# Designing a minibinder against a DUF7683 domain

The target, a DUF7683 domain-containing protein from Gammaproteobacteria, poses a problem of mixed chemistry. Its binding site sets aromatic and aliphatic side chains among acidic ones, so a binder has to cover greasy surface while accommodating the carboxylates beside it. The starting design is a 94-residue minibinder that meets this site with its first two helices.

Target sequence: MIDQEFSVRRFVTEYSNETETLLADYELVAFNLEAFQSALGVSSEDPMFDCYEIGPHHVVFLTQCLAIMPAWDFSRRSYYIEASAV

Starting binder: MSEEEIIEELKIILRKALRMLQDPRRLTEREERRIENVIGLLFVVFSQNEDLREEFEEEFAEFDDDDDDESDEIYREFSQFFLPRRSIIRRYRQ

A model of the two together, with the target as the first chain:
Amino acid sequence: MIDQEFSVRRFVTEYSNETETLLADYELVAFNLEAFQSALGVSSEDPMFDCYEIGPHHVVFLTQCLAIMPAWDFSRRSYYIEASAV
Amino acid sequence: MSEEEIIEELKIILRKALRMLQDPRRLTEREERRIENVIGLLFVVFSQNEDLREEFEEEFAEFDDDDDDESDEIYREFSQFFLPRRSIIRRYRQ
Repeated sequence: MIDQEFSVRRFVTEYSNETETLLADYELVAFNLEAFQSALGVSSEDPMFDCYEIGPHHVVFLTQCLAIMPAWDFSRRSYYIEASAV
Repeated sequence: MSEEEIIEELKIILRKALRMLQDPRRLTEREERRIENVIGLLFVVFSQNEDLREEFEEEFAEFDDDDDDESDEIYREFSQFFLPRRSIIRRYRQ
């Protein structure tokens, strides 16, 4: 709803822990704000326009929301949910 | 959903981003993207609602007027960014 009205795109970013550079991003194919708020433990008042860290315990939930799955490697990489203008 | 509620949250995110720009340390790529993302989102919201843009600019003018010279320069660079420039981070941090 919000994404459609304000042309917001939602995606997962993958960063190298060693170099702190962006390695890839992965577009979310199904973004439901309430579901993501619940899954990441953020307020129901938070429209999630900021940057939110993904941990290993979020992977099962995200399986439903990504067409292309990262090769998760939490020991060497960091993952975030981000929003940007389309 | 209320556009006013959306802009209030974006203001919070933007204030965090401006504090990061005032910090003399080098920003990581994630931090730069976070700043660029919130600026881009504000730009889209403002292109759809001029009244909200004017309210936001008045609030930032008040912030700019009450702060030191360094904050004033950041605000001026940011204000120019809304009017077709998307390189405020590169200019300020070069």

Every structure here, and every verdict on binding, comes from computation rather than measurement. Each mutant is compared with the parent sequence, meaning the best design up to that point.

## I13S

Following I13S, the complex shows impaired binding in the prediction. Binder Ile13, in helix 1, packs against Phe49 and Asp50 in a target loop, whereas the serine mutant cannot be placed reliably. A small hydroxyl side chain probably leaves the phenyl ring poorly covered. Ile13 stays.

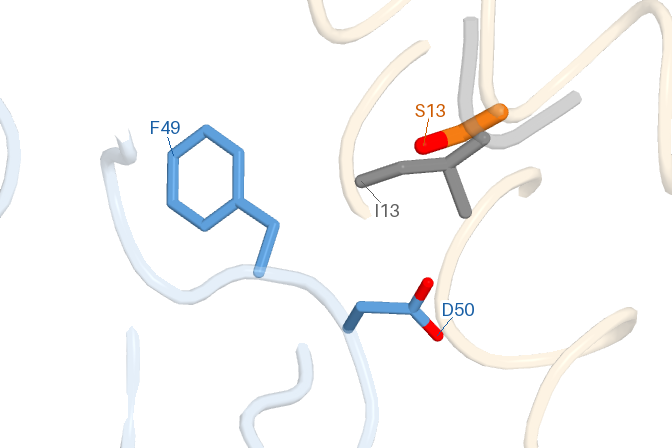
I13S beside target Phe49 and Asp50, with the old side chain gray, the new one orange and target residues blue, as in all close-ups. Only one of the repeated predictions is pictured each time, with dashes for its possible hydrogen bonds; the text counts only contacts that most of the models share.

## T28E, E29R and L41V

Our model suggests that T28E, E29R and L41V together severely hinder recognition of the target. No dependable pose emerges. In the parent sequence, Thr28 only grazes target Glu20, Glu29 lies against Thr21 and Leu22 and hydrogen-bonds to the Leu22 backbone, and Leu41 covers Val8, Phe49 and Ala83 through Ala85. A new acid near Glu20, the charge reversal or valine's shorter reach could each be responsible. None is kept.

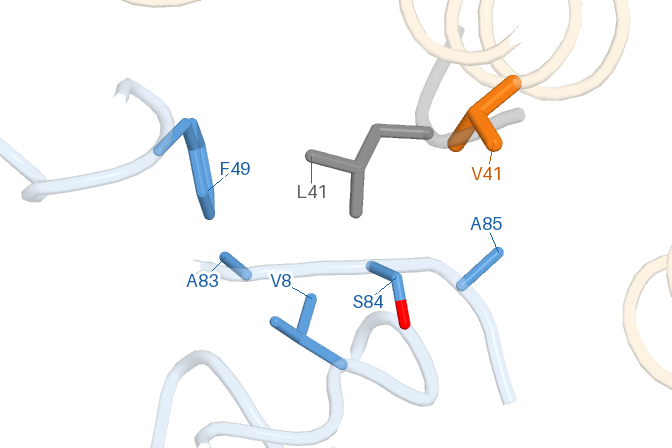
L41V, laid onto the earlier design's pose, with target Val8, Phe49, Ala83, Ser84 and Ala85.

## E3Y

E3Y is expected to improve binding. Binder Glu3 holds a negative charge close to target Glu5, while tyrosine packs against both Glu5 and Phe6. The gain plausibly comes from exchanging repulsion for aromatic contact. Along helix 2, binder Val44 gains contact with Phe6 and Gln48 hydrogen-bonds to the Glu5 backbone, although Leu41 loses Val8, Ala83 and Ser84. This mutant becomes the parent sequence.

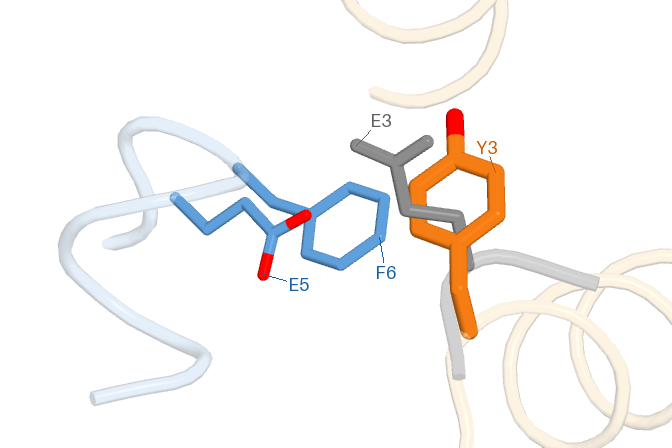
E3Y with target Glu5 and Phe6.

## M1Y and R30I

The computed annotation for M1Y with R30I is strongly affinity-reducing. Binder Met1 rests on target Glu45 and Pro47. Arg30, in helix 2, packs against target Tyr15, Cys51 and Tyr80 and hydrogen-bonds to Tyr80. The mutant has no trustworthy pose. Isoleucine lacks arginine's length and polar tip, but the rigid ring at position 1 may also contribute. Both are dropped.

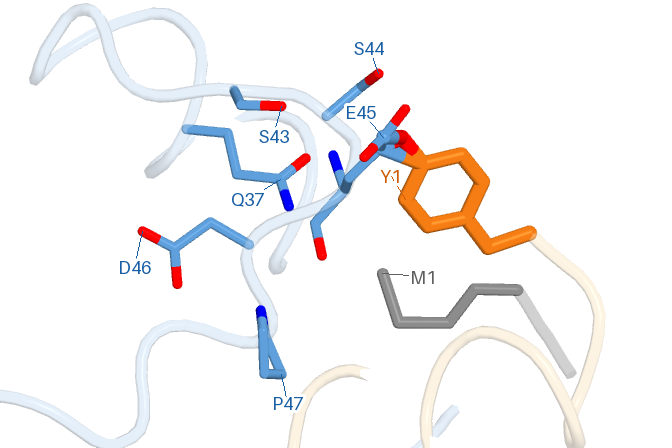
M1Y near target Gln37 and the stretch from Ser43 to Pro47.

## I13P and R30Q

Following I13P and R30Q, the modelled complex shows greatly impaired binding. Its geometry becomes uncertain. Proline is likely to distort helix 1 where it meets target Phe49 and Asp50, and glutamine offers the target's tyrosines a shorter, neutral substitute for arginine. Their effects cannot be separated, and the parent sequence stands.

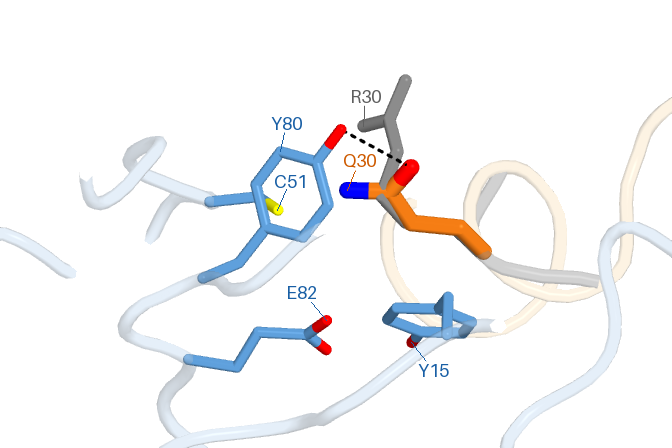
R30Q with target Tyr15, Cys51, Tyr80 and Glu82.

## I6V and V44L

Our model suggests that I6V with V44L greatly hinders recognition. Binder Ile6 touches target Ile2, Phe6 and Phe49, and Val44 meets Phe6 from the other helix. Both substitutions preserve hydrophobicity, yet the mutant finds no convincing placement. Shifting bulk from one helix to the other may spoil the fit around Phe6. The pair is discarded.

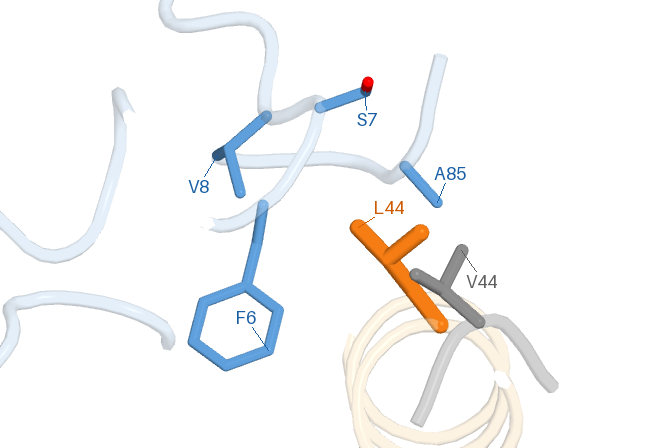
V44L with target Phe6, Ser7, Val8 and Ala85.

## R30V and N37I

R30V with N37I is expected to weaken binding sharply. Binder Arg30 lies against the target's tyrosines, while Asn37 hydrogen-bonds to the Ala83 backbone and touches Ser84. Neither replacement side chain can form hydrogen bonds, and both are β-branched, which helices tend to disfavor. Either effect may explain why no pose is well defined. Neither substitution is retained.

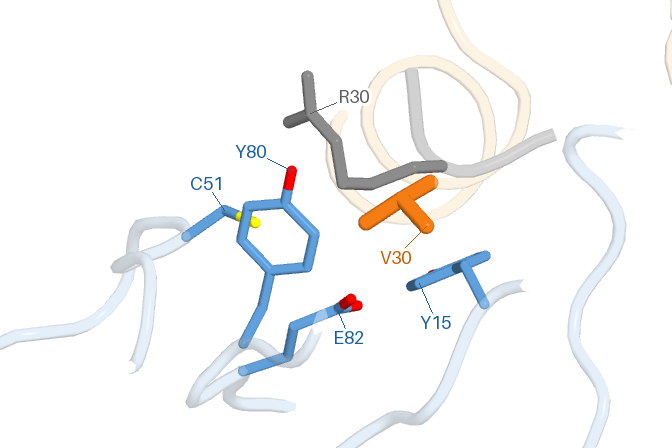
R30V, laid onto the earlier design's pose, with target Tyr15, Cys51, Tyr80 and Glu82.

## E5T and E9F

The predicted annotation for E5T with E9F is affinity-enhancing. Binder Glu5 has no persistent target contact, but threonine packs against target Glu45. At position 9, glutamate touches Pro47, and phenylalanine covers both Asp46 and Pro47. Aromatic rings pack well on proline, and the pair removes two negative charges beside an acidic loop. The credit cannot be divided, and both enter the parent sequence.

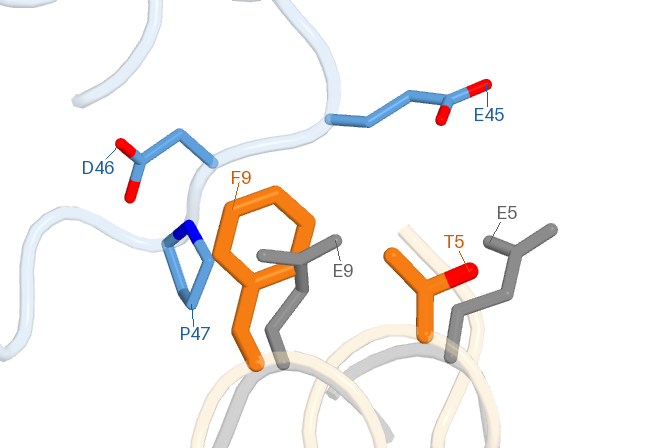
E5T and E9F with target Glu45, Asp46 and Pro47.

## I6R and F9L

Following I6R and F9L, predicted binding is severely impaired. The model cannot settle on a pose. Arginine brings a charge to where binder Ile6 meets target Ile2 and Phe6, and leucine removes the flat ring lying on Asp46 and Pro47. Burying that charge is a plausible cost, though it is not isolated. Both are rejected.

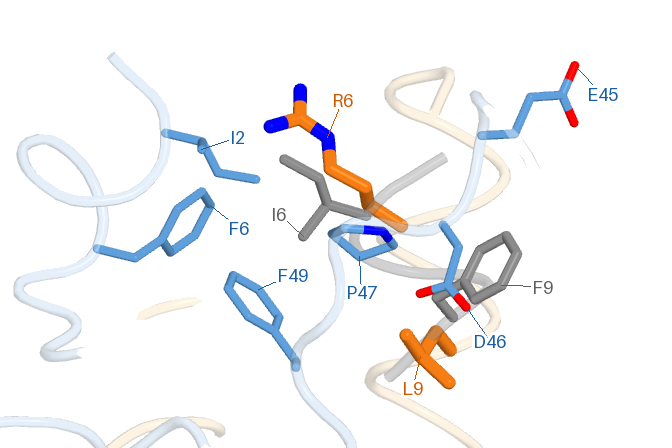
I6R and F9L, laid onto the earlier design's pose, with target Ile2, Phe6, Glu45, Asp46, Pro47 and Phe49.

## F9W, I13V and R33Q

Our model suggests that F9W, I13V and R33Q together strongly hinder recognition. Binder Trp9 keeps the contacts of phenylalanine and adds packing and a backbone hydrogen bond at target Glu45. However, Val13 retains Asp50 but no longer reaches Phe49. Binder Arg33 hydrogen-bonds to Tyr15, packs on Tyr15 and Leu22, and forms a salt bridge with Glu82, whereas glutamine merely brushes Tyr15 and Glu82. These losses appear to outweigh the gains, which include a bond from binder Asn37 to Glu82. The parent sequence is unchanged.

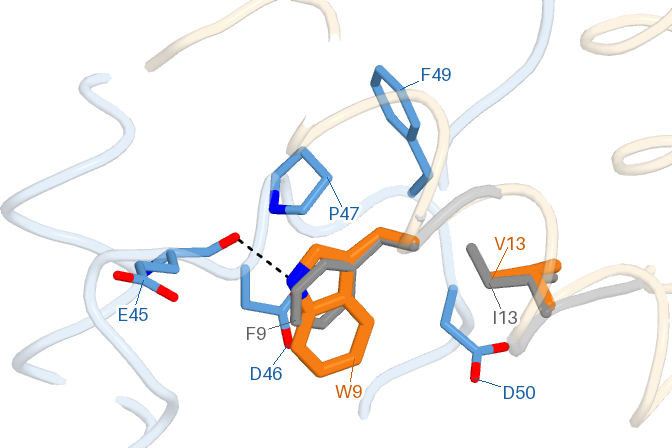
F9W and I13V with target Glu45, Asp46, Pro47, Phe49 and Asp50.

## R33H, N37R and L41I

R33H, N37R and L41I together are expected to weaken binding. Binder His33 keeps the hydrogen bond to target Tyr15 but loses the Glu82 salt bridge. Arg37 takes over that bridge and touches Phe11, giving up asparagine's bond to the Ala83 backbone. Ile41 keeps Phe49 and trades Ala85 for Val8, Ala83 and Ser84. Binder Glu29 also loses packing on Leu22, and Arg30 on Cys51, so helix 2 may sit less well. None is carried forward.

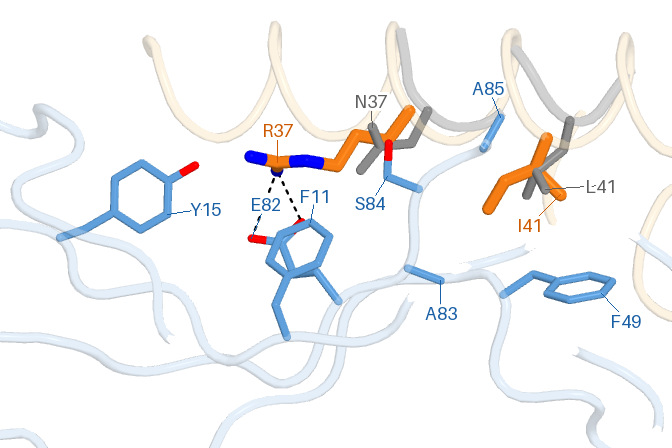
N37R and L41I with target Phe11, Tyr15, Phe49 and Glu82 through Ala85.

## I6V, I13L and Q48K

The modelled annotation for I6V, I13L and Q48K is affinity-enhancing. Binder Val6 keeps target Ile2 and Phe6 and adds Phe49, Leu13 still covers Phe49 and Asp50, and Lys48 preserves the hydrogen bond to the Glu5 backbone. Binder Asn37 gains bonds to the Phe49 and Ala85 backbones while leaving Ser84, and Leu10 loses Phe49. A subtle repacking, perhaps helped by positive charge near an acidic surface, could explain the gain. Valine is evidently acceptable at position 6 here, which casts suspicion on V44L in the earlier pair. All three join the parent sequence.

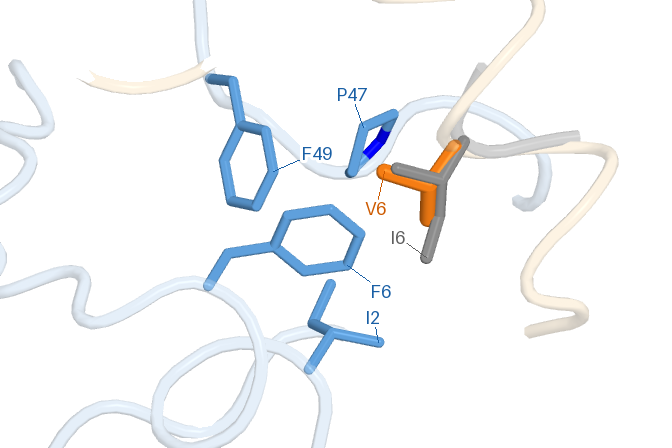
I6V with target Ile2, Phe6, Pro47 and Phe49.

## V38I, L41I and E62G

Following V38I, L41I and E62G, the complex shows essentially unchanged binding in the model. Binder positions 38 and 62 make no lasting target contact before or after. Ile41 keeps Phe49 and Ala85 and adds Val8. Elsewhere, binder Leu10 regains Phe49 and Asn37 bonds to Glu82, while Arg33 loses its salt bridge and Asn37 its bond to Phe49. The exchanges seem to cancel, and the parent sequence stays.

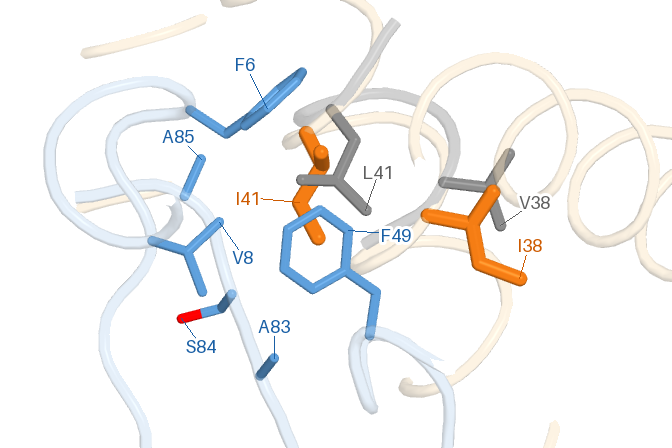
V38I and L41I with target Phe6, Val8, Phe49 and Ala83 through Ala85.

## L13A and R30K

Our model suggests that L13A with R30K markedly hinders recognition. Binder Ala13 falls short of target Phe49 and Asp50. Lys30 keeps Cys51 and Tyr80 but loses Tyr15, hinting that arginine's flat guanidinium matters beyond its charge. The salt bridge from binder Lys16 to Asp50 also disappears, as do Asn37's bonds to Phe49 and Ala85. Either substitution could drive the decline, and neither is kept.

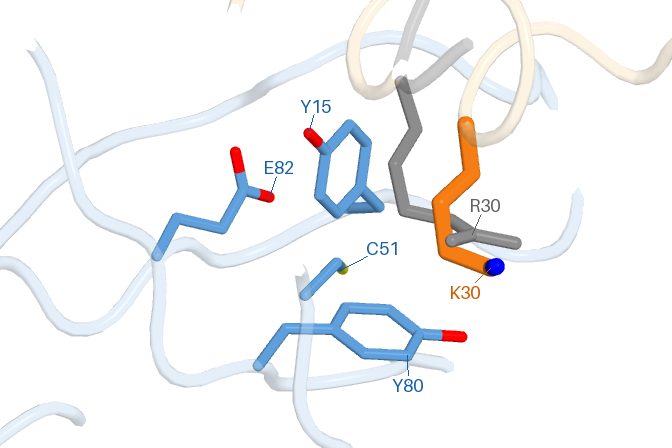
R30K with target Tyr15, Cys51, Tyr80 and Glu82.

## E73A

E73A is expected to leave binding about as it is. Binder position 73, in helix 4, has no regular contact with the target as either residue, which likely explains the indifference. Glu73 is retained.

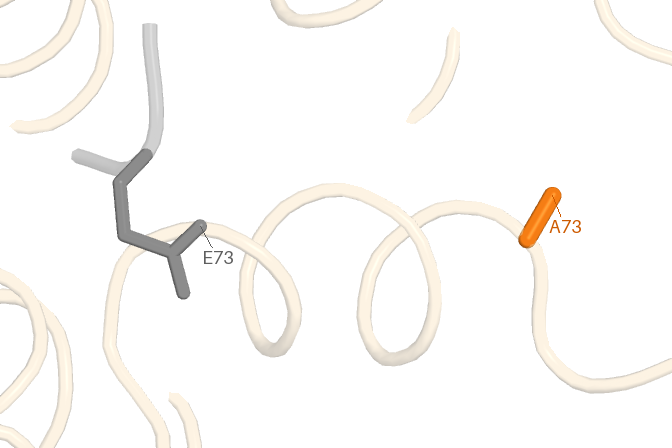
E73A, with the old binder laid onto the new pose and no target residue close enough to draw.

## T5E and L41F

The computed annotation for T5E with L41F is roughly affinity-neutral. Binder Glu5 replaces threonine's packing on target Glu45 with a like-charge approach. Phe41 spreads beyond Phe49 and Ala85 to Phe6, Val8, Ala83 and Ser84, while binder Asn37 loses its bonds to Phe49 and Ala85. Broader packing may offset the polar costs, but neither substitution is seen alone. The parent sequence stands.

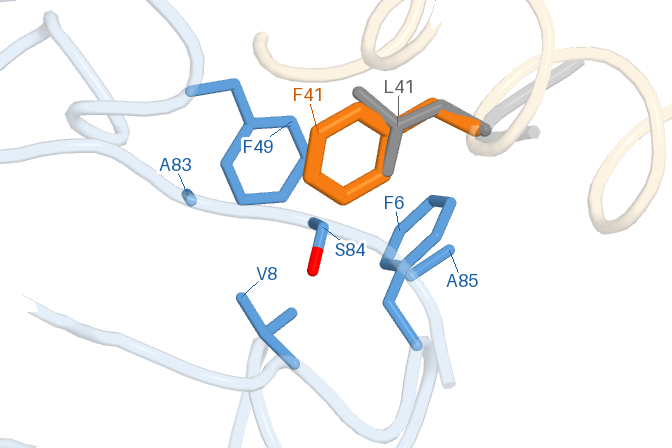
L41F with target Phe6, Val8, Phe49 and Ala83 through Ala85.

## The resulting design and what the target wants

The best design carries E3Y, E5T, I6V, E9F, I13L and Q48K. It is predicted to bind far better than the start, with a confidently modelled interface.

Final binder: MSYETVIEFLKILLRKALRMLQDPRRLTEREERRIENVIGLLFVVFSKNEDLREEFEEEFAEFDDDDDDESDEIYREFSQFFLPRRSIIRRYRQ

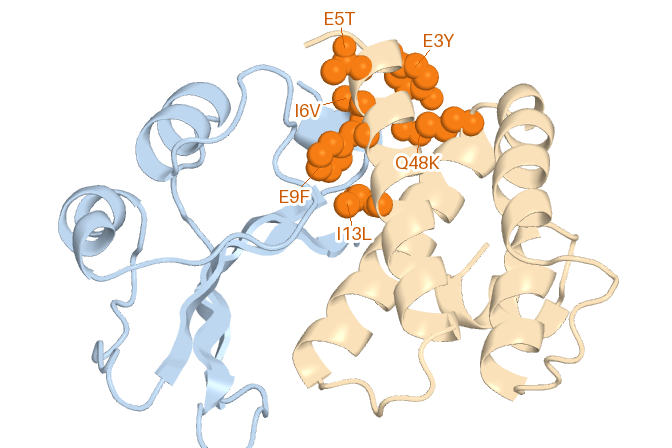
The whole final complex, with the target pale blue, the binder pale orange and side chains that differ from the start as orange spheres.

On helix 1, the predictions favor uncharged side chains facing the target: tyrosine at position 3 against Glu5 and Phe6, threonine at 5 against Glu45, and phenylalanine at 9 over Pro47. Position 6 suits valine or isoleucine, and position 13 suits leucine or isoleucine, large enough to reach target Phe49.

On helix 2, they favor keeping the polar contacts: binder Glu29 with the Leu22 backbone, Arg30 against Tyr15 and Tyr80, Arg33 with Tyr15 and Glu82, and Asn37 and Lys48 with target backbone. Binder Lys16 and Arg34 pair with target Asp50. Every mutant replacing Arg30 fares much worse in the model, although each carries a second substitution. Valines 44 and 45 cover target Phe6, while position 41 appears to accept leucine, isoleucine or phenylalanine.

The predictions argue against an acid beside target Glu5 and a small residue at binder position 13. With less certainty, they also disfavor charge at position 6, extra bulk at 44, and giving up the hydrogen-bonding side chains of helix 2.